# Side-chain substitutions in a minibinder against an archaeal DUF460 protein

The target is a DUF460 domain-containing protein from Archaea, possibly a single domain of it: MLKVGVLAKDFRVYNRLMNLLKIMNQSFSSLSPDDNYSSFDIVFTDMDLRGRNIIRTDGREEFRIRQLVRSREGGTIVVGIDPGPAPGVATLADNIVIDRRSIYNMPEIREYVTRVSRECVYRKFIVKIGDGDRRYRNQIIKNLYGFRLQIVNEKGSSRTAKRGDDSRSAVSIALSNDIL

The starting design is a 66-residue minibinder: MKGEVVAIIFLFHDPIRNTDVYLMIIKLSEDEYLLVLYSVHVKTGEIKILFTQRVTKEDLEEIMSQ

The site comprises a target helix bearing F11, R12, Y14, M18 and K22, the neighbouring segment from S27 to D35, and the loop from A8 to D10. The binder meets it with four strands, a loop and a helix. All structures and binding effects described here are computed, not measured. Each candidate is compared with the parent sequence, the best design up to that point.

## Q53R

Q53R, in the binder's fourth strand, is predicted to destabilize the complex. The glutamine hydrogen-bonds to target D10 and the backbone of target F11, whereas arginine only rests against F11. Although arginine could in principle pair with D10, it forms no salt bridge, suggesting that the shorter amide better fits this geometry.

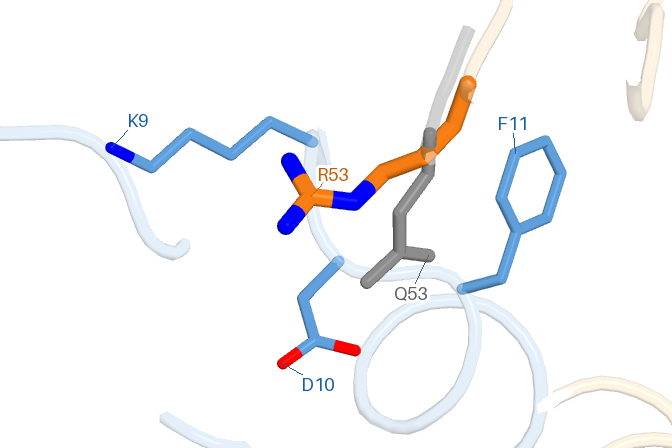
Binder Q53R with target K9, D10 and F11, showing the old side chain in gray, the new in orange and target residues in blue. These views use one predicted model apiece and draw its polar contacts as dashes; the text counts only contacts that most of the models share.

## I16L

With I16L, the candidate ranks level with the parent sequence. This loop isoleucine lies against target K3, F28 and F40, while leucine merely grazes M1, F28 and S29. The looser fit has no evident cost, so these contacts may contribute little.

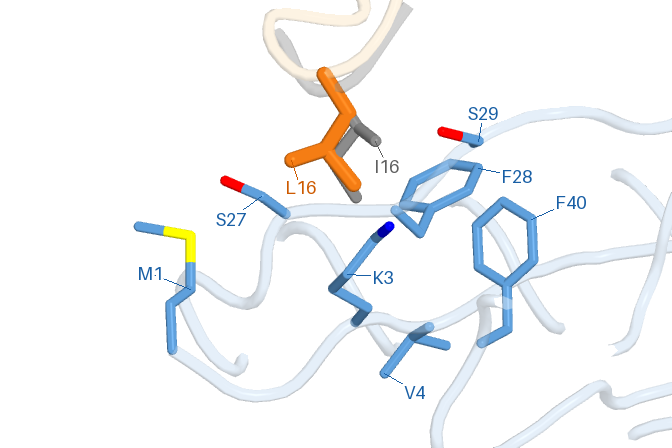
Binder I16L with target residues including M1, K3, F28, S29 and F40.

## L23A

L23A, in the second strand, leaves predicted binding unchanged. Alanine still contacts target F11, as leucine does. Other nonpolar binder residues, including L35 and F51, surround that ring, which may make the extra bulk dispensable.

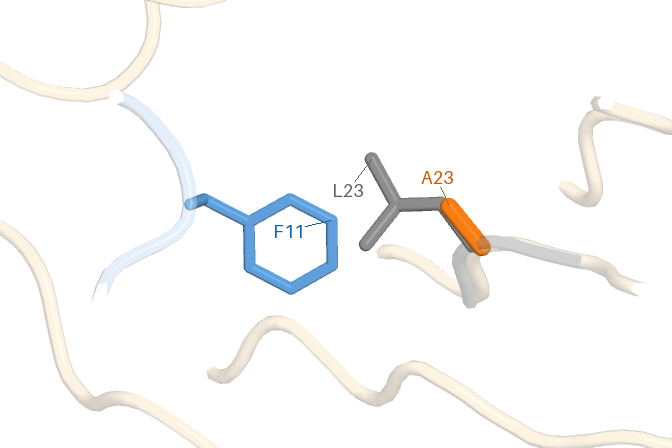
Binder L23A with target F11.

## R17T

The loop substitution R17T is predicted to be neutral. Arginine forms a salt bridge with target D35, while the short, uncharged threonine only brushes target S29. Binder D14 also loses its hydrogen bond to S29. These polar interactions appear expendable, perhaps because water competes for them.

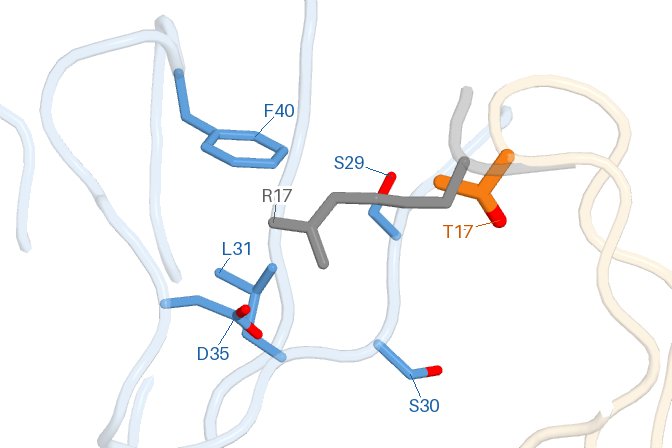
Binder R17T with target residues including S29 and D35.

## P15K

P15K brings a predicted gain. The loop proline sits against target S27, whereas lysine makes only faint contact with it, so the contacts do not explain the improvement. Removing proline's backbone constraint may let the loop settle more favourably. This candidate becomes the parent sequence.

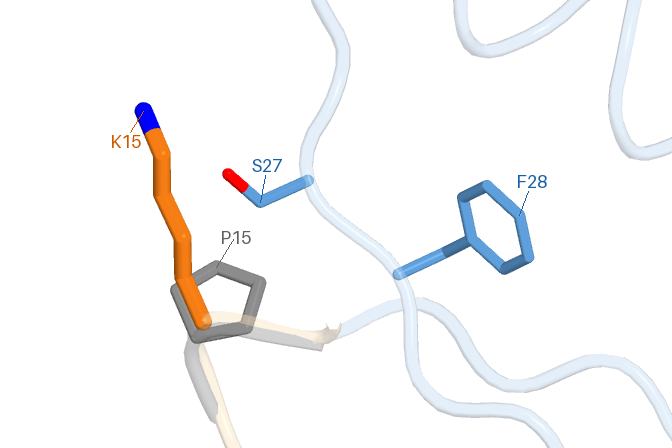
Binder P15K with target S27 and F28.

## F51Y and E62R

Together, F51Y and E62R are predicted to make the design bind worse. In the fourth strand, phenylalanine spans target A8 through F11 and reaches Y14; tyrosine, with its added hydroxyl, loses D10 and Y14. In the binder's helix, E62R replaces a salt bridge to target R12 with a nearby positive charge. Poorer ring fit and charge repulsion are both plausible causes, and this candidate cannot separate them.

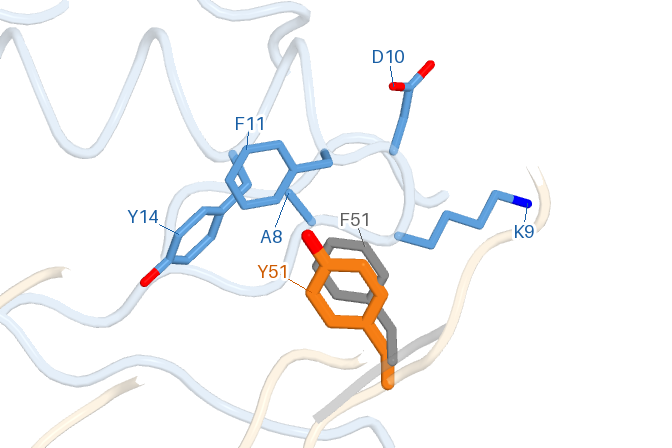
Binder F51Y with target A8, K9, D10, F11 and Y14.

## D59L

D59L, in the binder's helix, produces neither a predicted gain nor a loss. Leucine retains contact with target R12 but cannot form the aspartate's salt bridge, and the bridge from binder E62 disappears too. Charge pairing with R12 thus seems unnecessary, at least while this nonpolar contact remains.

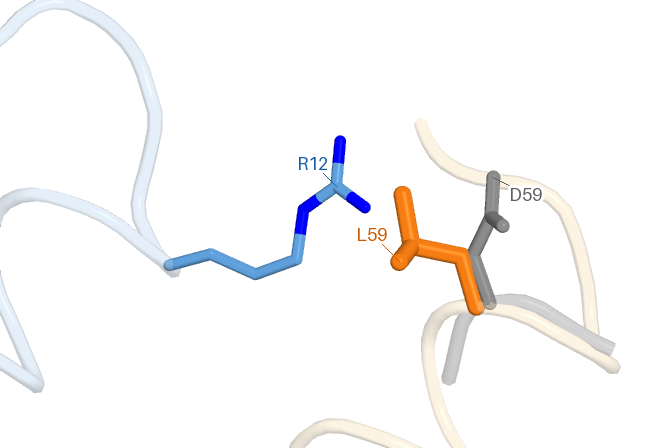
Binder D59L with target R12.

## D59S

The D59S candidate is expected to bind about as well as the parent sequence. Serine gives up the salt bridge and scarcely reaches target R12. With acidic, nonpolar and small polar residues ranking alike, position 59 appears permissive, and the aspartate stays.

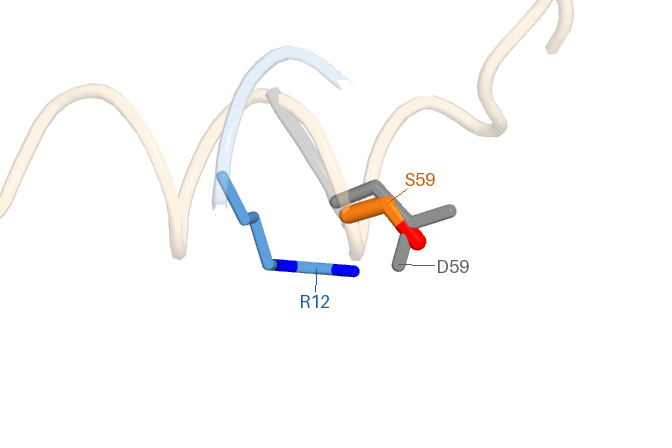
Binder D59S with target R12.

## L50A

L50A, in the fourth strand, is predicted to stabilize the complex. Alanine keeps leucine's contact with target S30. Elsewhere, binder I16 picks up target K3 and S27, while binder D14 and K48 lose hydrogen bonds to the target's S30 backbone and S32, respectively. A smaller side chain may let the binder seat more comfortably against this polar strand. L50A joins P15K in the parent sequence.

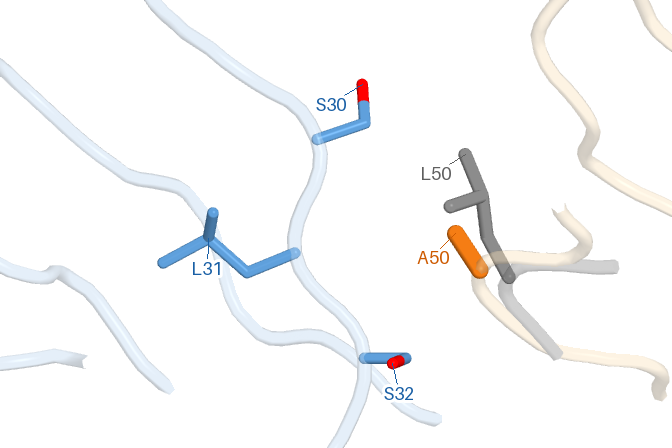
Binder L50A with target S30, L31 and S32.

## F12Y and L37V

The candidate carrying F12Y and L37V is expected to be a stronger binder. In the first strand, tyrosine preserves phenylalanine's contacts with target M18, K22 and F28, and adds hydrogen bonds to the backbone of target F28 and to both the backbone and side chain of S30. In the third strand, valine contacts target F11 and Y14, as leucine does in the parent sequence.

A hydroxyl that finds polar partners beside a nonpolar patch is an attractive explanation, but neither substitution is tested alone. Both are carried forward.

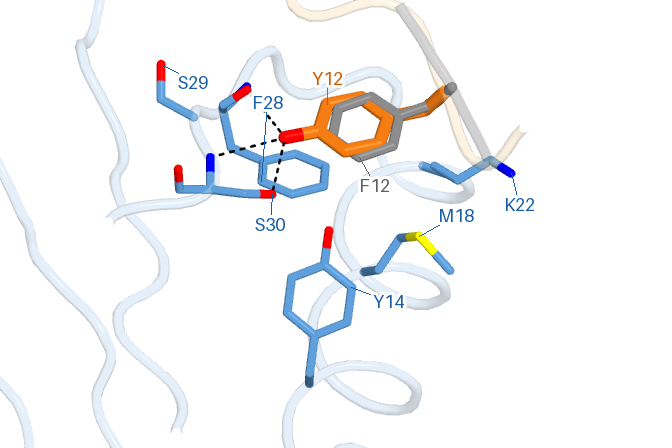
Binder F12Y with target residues including M18, K22, F28 and S30.

## A50S

A50S makes no appreciable difference to predicted binding. Serine maintains alanine's contact with target S30 and adds a hydrogen bond to its backbone, which may only repay the cost of taking the hydroxyl out of water. Small size seems to matter more here than polarity, and alanine is retained.

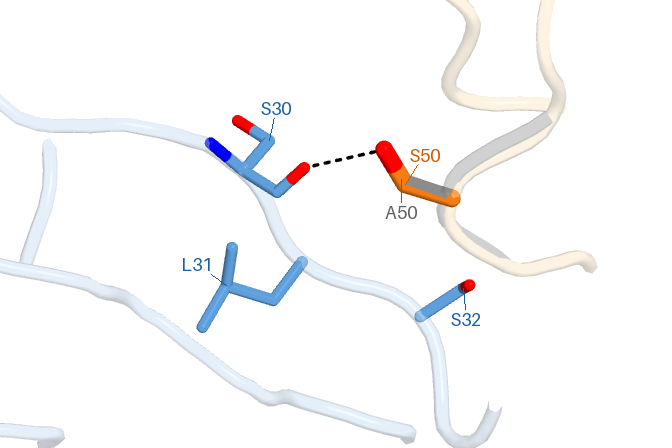
Binder A50S with target S30, L31 and S32.

## Q53R in the current parent sequence

Introduced alongside P15K, L50A, F12Y and L37V, Q53R causes a large predicted loss. The glutamine's hydrogen bonds to target D10 and the F11 backbone again vanish, and arginine makes only glancing contact with target K9. The same direction of effect in two backgrounds supports a role for glutamine as a polar anchor, although the contacts do not clearly explain why the penalty is now greater.

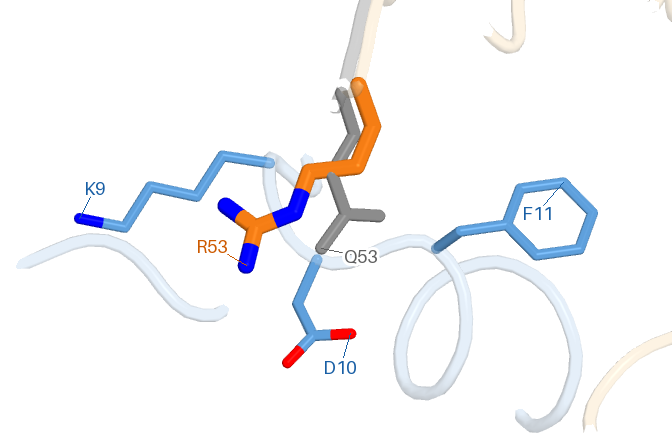
Binder Q53R with target K9, D10 and F11.

## I63L

I63L, in the binder's helix, ranks about the same as the parent sequence. Both isomers lie against target F11 and R12. This surface apparently accepts nonpolar side chains with either branching pattern.

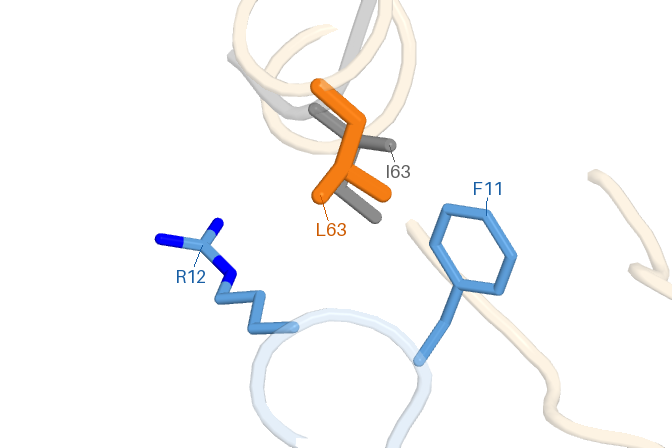
Binder I63L with target F11 and R12.

## E62Q and I63V

Combining E62Q with I63V has little predicted effect. Glutamine loses the glutamate's salt bridge and has no persistent target partner, while valine keeps isoleucine's contacts with target F11 and R12. Unless the two effects cancel, neither the charge at 62 nor the extra carbon at 63 is needed. Neutralizing position 62 also avoids the like-charge approach seen with arginine.

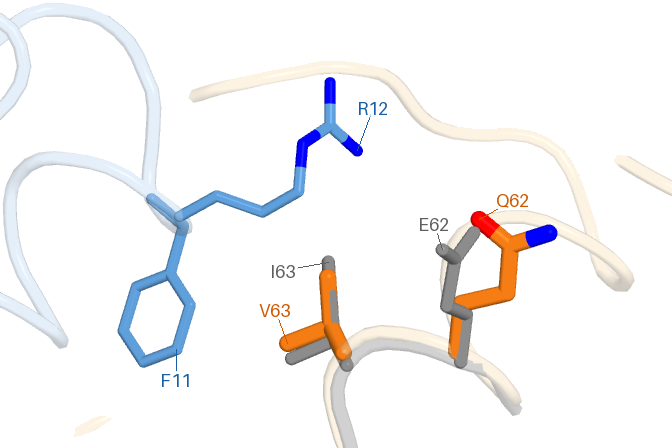
Binder E62Q and I63V with target F11 and R12.

## Y12W

Y12W is expected to give a weaker binder. Tryptophan still lies against target K22 and F28, but it loses tyrosine's contact with M18 and the hydrogen bonds to F28 and S30. The larger ring probably fits less well and cannot place a polar group where the hydroxyl sits. This favours tyrosine, without establishing its share of the earlier paired gain.

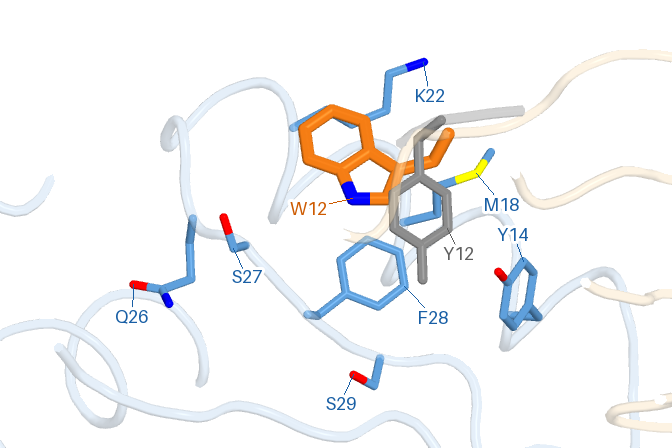
Binder Y12W with target residues including M18, K22 and F28.

## The final design

The best design carries F12Y, P15K, L37V and L50A. It ranks far higher than the starting design, and its interface is predicted with confidence.

Its sequence is: MKGEVVAIIFLYHDKIRNTDVYLMIIKLSEDEYLLVVYSVHVKTGEIKIAFTQRVTKEDLEEIMSQ

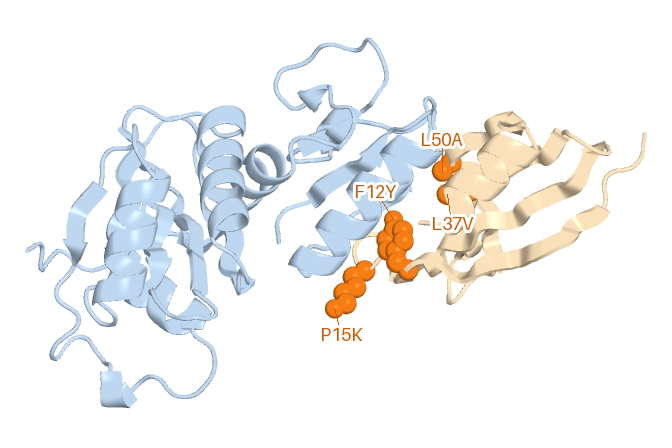
The final complex, with the target in pale blue, the binder in pale orange and side chains that differ from the start as orange spheres.

## What the target asks of a binder

The predictions favour nonpolar coverage of the target helix, combined with well-placed hydrogen bonds. Binder L23, L35, V37, F51 and I63 surround target F11, with V37 and F51 also reaching Y14. Smaller nonpolar residues are tolerated at 23 and 63. Binder L11 contacts target M18, but like L35 it is never varied.

The clearest preferences are for glutamine at binder position 53, bonding to target D10 and the F11 backbone, and tyrosine at 12, linking target M18 and K22 to F28 and S30. Position 50 favours a small residue, alanine or serine, opposite target S30. Lysine is preferred to proline at 15, for reasons the contacts leave open. The salt bridges from binder positions 17, 59 and 62 appear optional.

The predictions argue against arginine at 53, tryptophan at 12, leucine at 50, and the combination of tyrosine at 51 with arginine at 62. Whether any of these designs binds remains a question for experiment.